# A nanobody against ribonuclease VapC

The starting design was a 115-residue nanobody (VHH) directed at ribonuclease VapC from Verrucomicrobiota. All structures and outcomes here were computed, not measured, with each model judged at its binding interface.

Target sequence: MFSTLPKTPLLMANLVLPDSNFFVNCARAGTDPFRQLGARSDDYEFATCGMVVLEVCRGRRDPNILRRFQENFGVMIFIPTSNQIWERAAQLAWSLDRKGAIIQAQDVLIAAHALQTDATVLTFDAHFHYIPGLRVVDHLD

Starting nanobody: QVQLVESGGALVQPGGSLRLSCAASGFTFPIHLIRWYRQAPGKEREWVAGMNPVMQILSYEDSVKGRFTISRDDARNTVYLQMNSLKPEDTAVYYCNVISGGRYWGQGTQVTVSS

Predicted structure:
Amino acid sequence: MFSTLPKTPLLMANLVLPDSNFFVNCARAGTDPFRQLGARSDDYEFATCGMVVLEVCRGRRDPNILRRFQENFGVMIFIPTSNQIWERAAQLAWSLDRKGAIIQAQDVLIAAHALQTDATVLTFDAHFHYIPGLRVVDHLD
Amino acid sequence: QVQLVESGGALVQPGGSLRLSCAASGFTFPIHLIRWYRQAPGKEREWVAGMNPVMQILSYEDSVKGRFTISRDDARNTVYLQMNSLKPEDTAVYYCNVISGGRYWGQGTQVTVSS
Repeated sequence: MFSTLPKTPLLMANLVLPDSNFFVNCARAGTDPFRQLGARSDDYEFATCGMVVLEVCRGRRDPNILRRFQENFGVMIFIPTSNQIWERAAQLAWSLDRKGAIIQAQDVLIAAHALQTDATVLTFDAHFHYIPGLRVVDHLD
Repeated sequence: QVQLVESGGALVQPGGSLRLSCAASGFTFPIHLIRWYRQAPGKEREWVAGMNPVMQILSYEDSVKGRFTISRDDARNTVYLQMNSLKPEDTAVYYCNVISGGRYWGQGTQVTVSS
């Protein structure tokens, strides 16, 4: 018996990158963001990146809560910030500035991760909607 | 072609130990996640343990913390799940899952914990 099956990354087509705004808003609402994402893990795969981890973790004052967030980010796909992502972000930021759509560098960098991996950004921040080619949602369905 | 093959499932008594293996081959992209899932009859598949080699983080579902250990032998391209202090509620088919350019599953190995 031989396996000749081609590589088929079908479930990666539903890749979701929750931005820092998603995590912060869950904390303000007293809800567990990782439990919310986990409830949808049959339909979606979740990714994160260094910028999101940085922004979210720096706000965790309790070391035990920080450790739990670090552990939970480890359950997600981690997208390293490659040279290609830095270049994409720089080009995107420059282009947006020329059109008068000034977006903070950290948000452009997060968007570049999503564009590089064809991921959907999960956020309540309306500024992401101005980024060309980016799928942005404020809830999963 | 990508292949994941689990092995090591067996019938054991409560309190016993098993080590599951997941032999991986054919990956052409970096490995982002290695995870163990389990599915008991009539229940949904549930996450058990995970290894994020990029972040260098190991994670465990609360009910298995302190009893199960995920590890990796890079030379053999194999991931292990060491299961100690097994309970009847650990009875399930255990699946290896890898994220690398795509999402891949093995066919599973049966673990049965009963007297």

Numbering runs sequentially along each chain, without an antibody scheme. The nanobody's CDR1 and CDR2, helped by framework Trp47 and CDR3 Ile99, covered the largely hydrophobic target stretch from Phe73 to Phe78. Binder Arg35 and Arg103 formed salt bridges with target Glu45, and binder Lys65 formed one with target Glu71.

Each candidate carried substitutions in the parent sequence, meaning the best nanobody so far, and was compared with it.

## The CDR3 and CDR2 flanks

The first candidate was p.Gly102Arg + p.Tyr104Lys. In CDR3, Gly102 had grazed target Met12, and Tyr104 had no lasting contact. All told, this variant was predicted to bind much more weakly. It could not be placed reliably, perhaps because the loop needed glycine's flexibility or tolerated the added charge poorly.

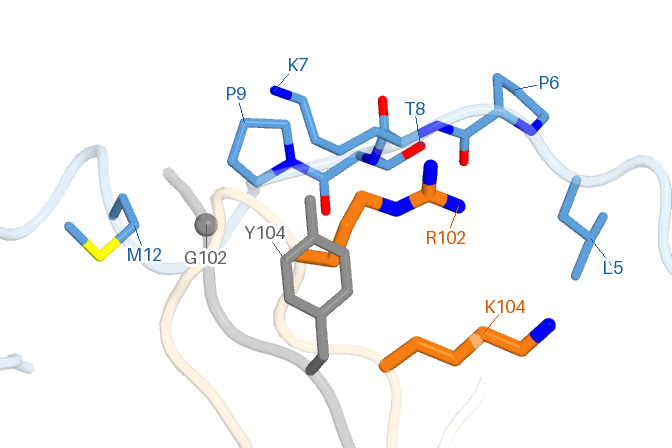
The p.Gly102Arg + p.Tyr104Lys variant on the parent's pose near target Pro9 and Met12, with old side chains gray, new ones orange and target residues blue. The close-ups each come from a single predicted structure, whose polar contacts are dashed; the description keeps to bonds found in a majority of the models.

In p.Ile57His + p.Arg103Asn, CDR2 Ile57 had rested on target Gly74, and CDR3 Arg103 had paired with target Glu45. The predicted effect on binding was unfavorable. The nanobody docked differently: His57 hydrogen-bonded to target Glu45 and the Ser41 backbone, and Asn103 to the target's Gln116 backbone. These bonds apparently did not make up for the original arrangement.

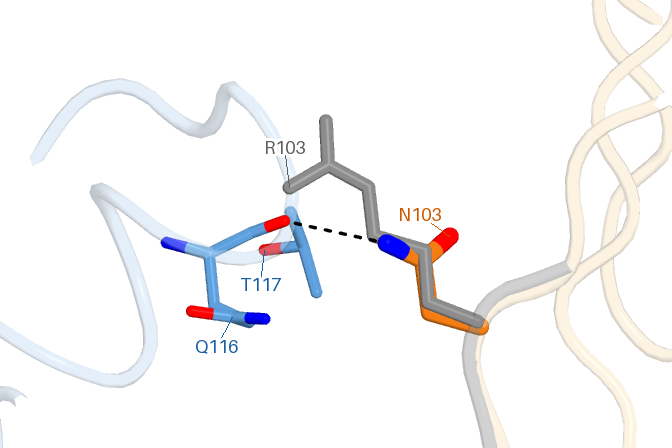
The p.Arg103Asn site beside target Gln116 and Thr117, with the parent overlaid on the new pose.

## CDR1 and CDR2 along the target's Glu71–Ile77 stretch

Next came p.Leu33Ser + p.Ile57Phe. CDR1 Leu33 had lain against target Val75, Met76 and Ile77, and Ile57 against target Gly74. Put simply, the pair was expected to make the binder stick far less tightly. No dependable complex emerged. Serine may have left a hydrophobic gap, or phenylalanine may have been too bulky.

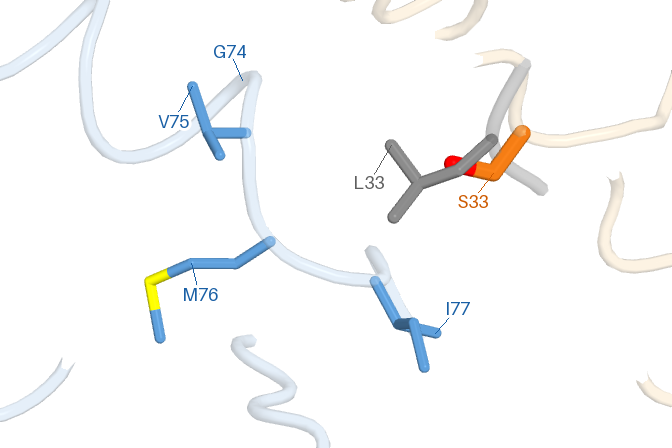
The p.Leu33Ser site facing target Val75, Met76 and Ile77, overlaid on the parent's pose.

The candidate p.Thr28Gly + p.Ser59Arg changed a CDR1 threonine with no regular contact and a CDR2 serine that hydrogen-bonded to the target's Glu71 backbone. This binder was a much weaker predicted hit than its parent. Its placement was uncertain, possibly because arginine could not fit where the short serine had reached the backbone.

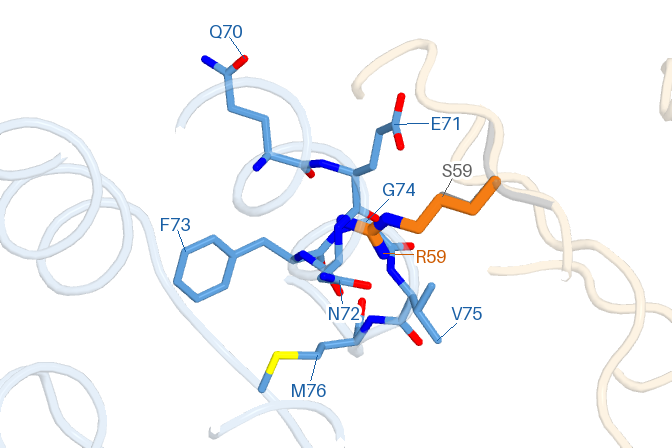
The p.Ser59Arg site near target Glu71 and Gly74, overlaid on the parent's pose.

## Around target Glu45

With p.Thr28Asn + p.Arg103Phe, the same non-contacting threonine changed alongside an arginine paired with target Glu45. Predicted affinity weakened sharply. The model found no convincing pose, plausibly because phenylalanine offered the carboxylate no countercharge.

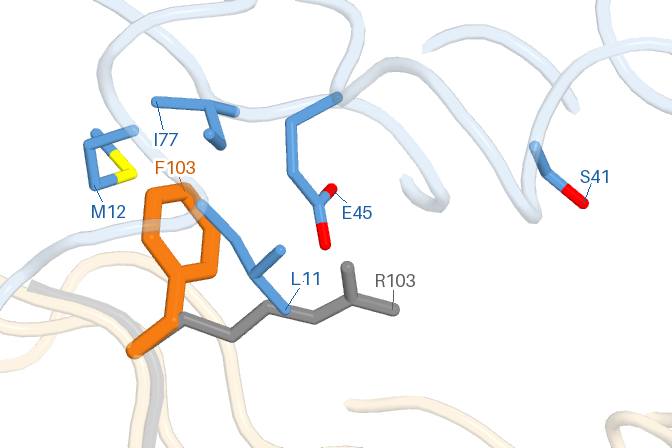
The p.Arg103Phe site near target Met12 and Glu45, overlaid on the parent's pose.

The pair p.Gly102Asn + p.Arg103Trp replaced the glycine skimming target Met12 and the neighboring arginine that bridged to target Glu45. Our calculations indicated that it strongly disfavored complex formation. Docking was unresolved; lost charge and a stiffer, bulkier loop were both possible causes.

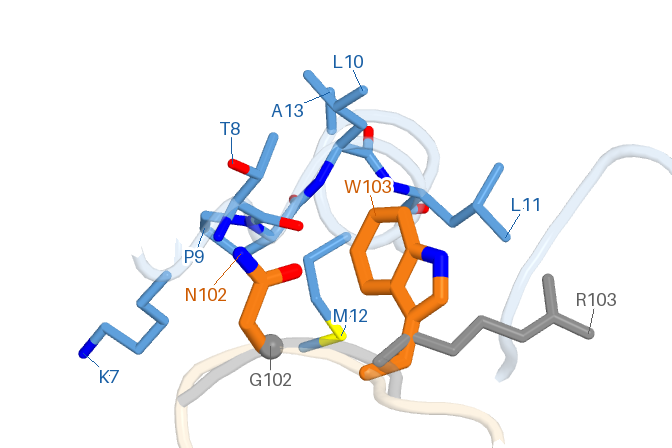
The p.Gly102Asn + p.Arg103Trp sites along target Lys7 to Ala13, overlaid on the parent's pose.

In p.Val54Ser + p.Arg103Leu, CDR2 Val54 had leaned on target Phe78, while Arg103 had engaged target Glu45. Overall, the variant was modelled as binding far more weakly. It had no trustworthy orientation, and may have lost a hydrophobic contact and an ion pair at once.

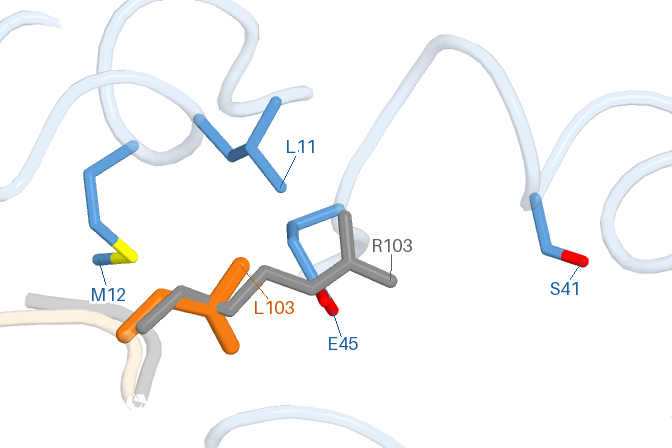
The p.Arg103Leu site near target Met12 and Glu45, overlaid on the parent's pose.

The candidate p.Arg35His + p.Tyr104Asp altered the other partner of target Glu45, CDR1 Arg35, and the non-contacting Tyr104. Its computed effect on binding was highly unfavorable. No clear binding mode appeared. Histidine, shorter and mostly neutral, probably could not keep the salt bridge, and aspartate added negative charge.

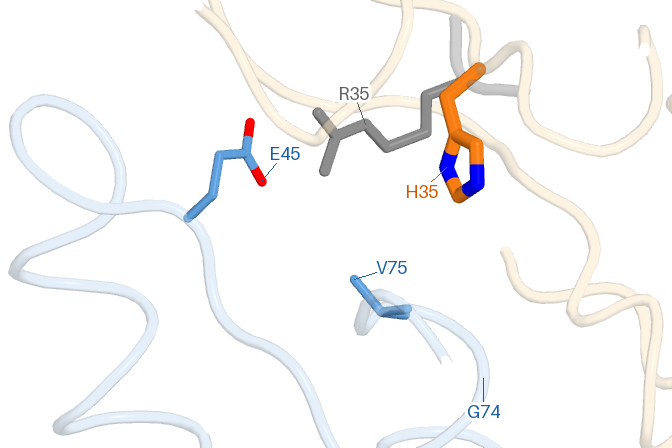
The p.Arg35His site near target Glu45 and Val75, overlaid on the parent's pose.

The substitutions p.Gly102Arg + p.Arg103Tyr moved the arginine one place, from its contact with target Glu45 to the position brushing target Met12. In short, the binder was predicted to hold on much less tightly. Its position was poorly defined, suggesting that a nearby positive charge was not enough.

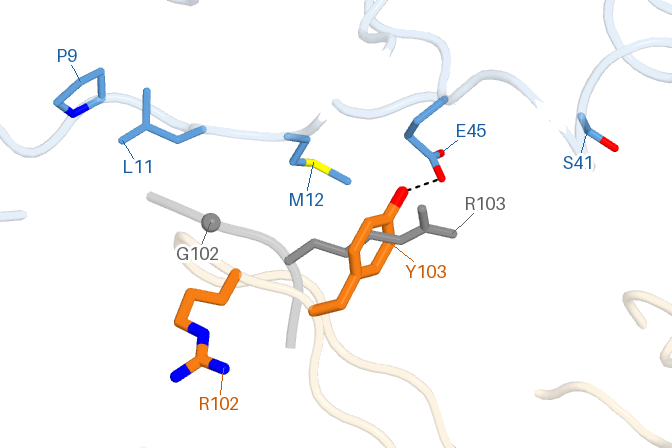
The p.Gly102Arg + p.Arg103Tyr sites near target Met12 and Glu45.

Both arginines paired with target Glu45 were replaced in p.Arg35His + p.Arg103Leu. The result was a far weaker computed hit than the parent. It lacked a credible pose, consistent with the glutamate losing both partners. No candidate up to this point had displaced the starting design.

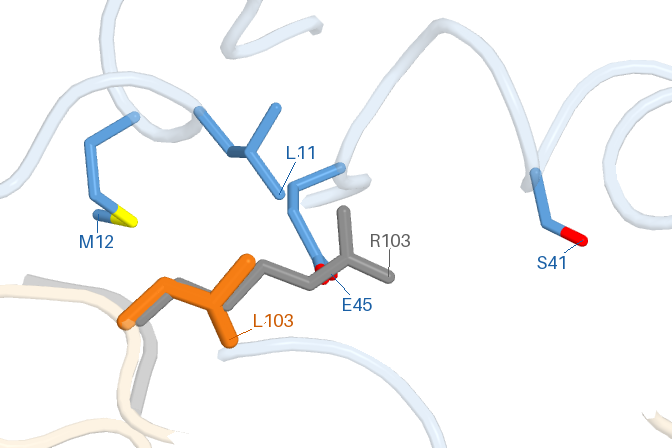
The p.Arg103Leu site beside target Ser41 and Glu45, overlaid on the parent's pose.

## The loop margins

The candidate p.Phe29Ser + p.Gly101Ser changed one residue each in CDR1 and CDR3, neither in consistent contact with the target. Predicted affinity improved, and this became the parent sequence. Ser29 still made no lasting contact, and Ser101 only grazed target Leu11, so the contacts did not explain the gain.

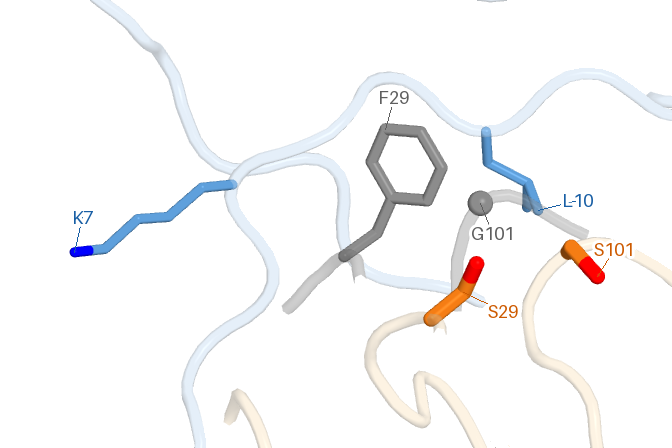
The p.Phe29Ser + p.Gly101Ser sites with target Lys7 and Leu10.

On that parent, p.Val54Asp + p.Gly102Gln replaced a valine touching target Pro6 and Phe78 and the glycine at the edge of target Met12. The calculations indicated that this disfavored complex formation. Asp54 kept Phe78 but lost Pro6, while Gln102 still only brushed Met12. A carboxylate probably suited that nonpolar surface poorly.

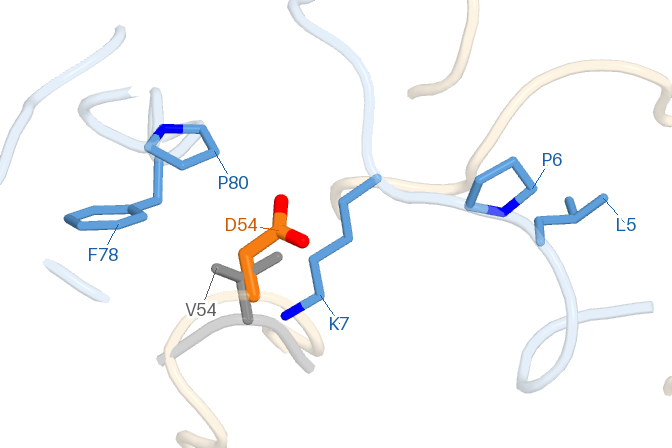
The p.Val54Asp site near target Pro6 and Phe78.

## Around target Ile77

In p.Leu33Lys + p.Ser100Lys, Leu33 had covered target Val75, Met76 and Ile77, and CDR3 Ser100 had lightly touched target Leu10. On balance, the variant was expected to bind much more weakly. It could not be docked with confidence. As with serine earlier, a polar residue at 33 may have spoiled a hydrophobic contact.

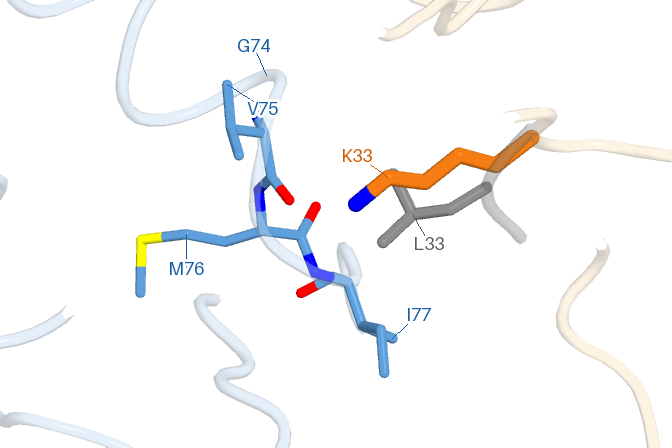
The p.Leu33Lys site facing target Val75, Met76 and Ile77, overlaid on the parent's pose.

The pair p.Ile57Tyr + p.Ile99His replaced one isoleucine lying against target Glu71 and Gly74 and another against target Ile77. The modelled effect on binding was strongly unfavorable. No reliable arrangement was found, and rings may have fitted poorly where branched aliphatic chains had sat.

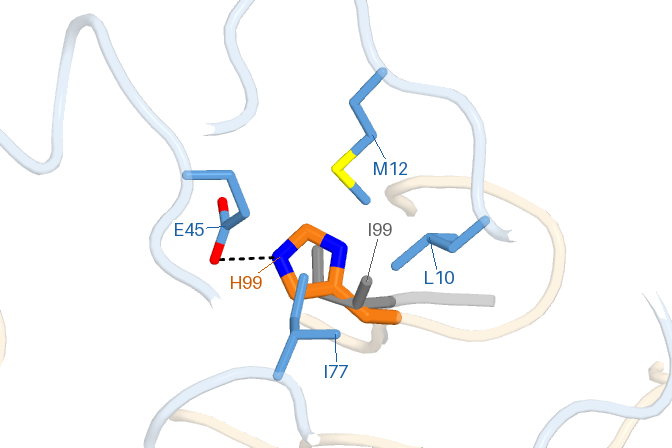
The p.Ile99His site near target Met12 and Ile77.

In p.His32Thr + p.Pro53Leu, CDR1 His32 had touched target Pro6, Leu10 and Ile77, while CDR2 Pro53 had no regular contact. Put simply, the pair was predicted to make the binder stick far more tightly, and it was kept. Thr32 retained only Pro6, but Leu53 nestled against target Phe2, Ser3 and Thr4. Binder Pro30 gained target Ser3, and binder Ile31 formed backbone-to-backbone hydrogen bonds with target Met1 and Ser3. Engaging this N-terminal segment apparently outweighed the losses, which included binder Leu33 with target Val75 and binder Ile57 with target Glu71. Neither substitution was tested alone.

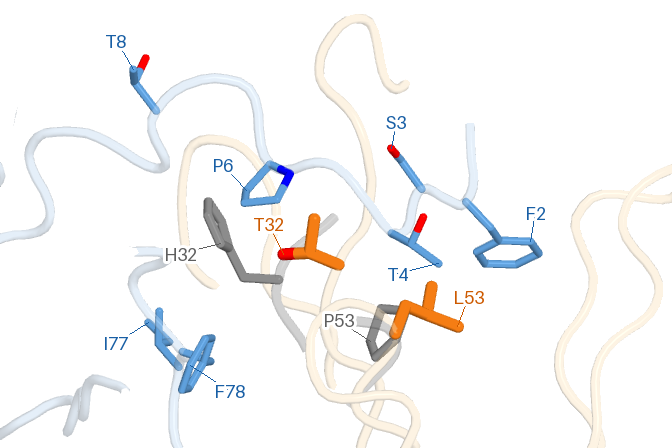
The p.His32Thr + p.Pro53Leu sites with target Phe2, Ser3, Thr4, Pro6 and Ile77.

## The whole interface

The best design carried p.Phe29Ser + p.His32Thr + p.Pro53Leu + p.Gly101Ser. It had a confidently modelled interface and was predicted to bind far better than the start.

Final nanobody: QVQLVESGGALVQPGGSLRLSCAASGFTSPITLIRWYRQAPGKEREWVAGMNLVMQILSYEDSVKGRFTISRDDARNTVYLQMNSLKPEDTAVYYCNVISSGRYWGQGTQVTVSS

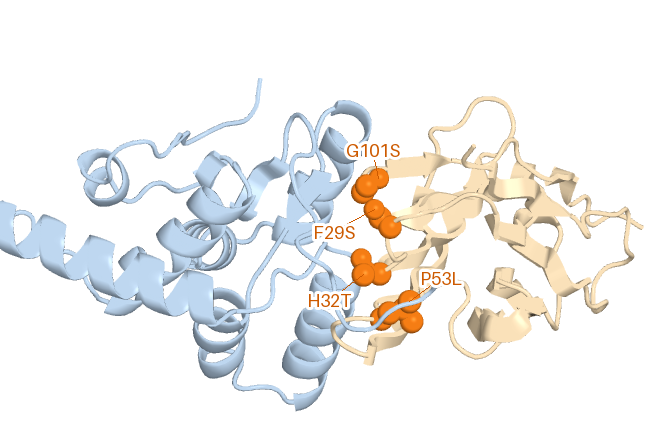
The final complex, with the target pale blue, the binder pale orange and side chains that differ from the start as orange spheres.

Because substitutions came in pairs, preferences at single positions remain inferences. The predictions favored aliphatic side chains at binder positions 33, 54, 57 and 99, covering the target's Gly74–Phe78 patch. They favored arginines at 35 and 103 opposite target Glu45, and a short hydrogen-bonding residue at 59. The best design also held the target's N-terminus through hydrophobic Leu53 and the backbone of Ile31, with the smaller threonine at 32.

The changes to avoid, by these predictions, were removing either arginine, putting polar residues at 33 or 54, placing rings at 57 or 99, and enlarging Gly102.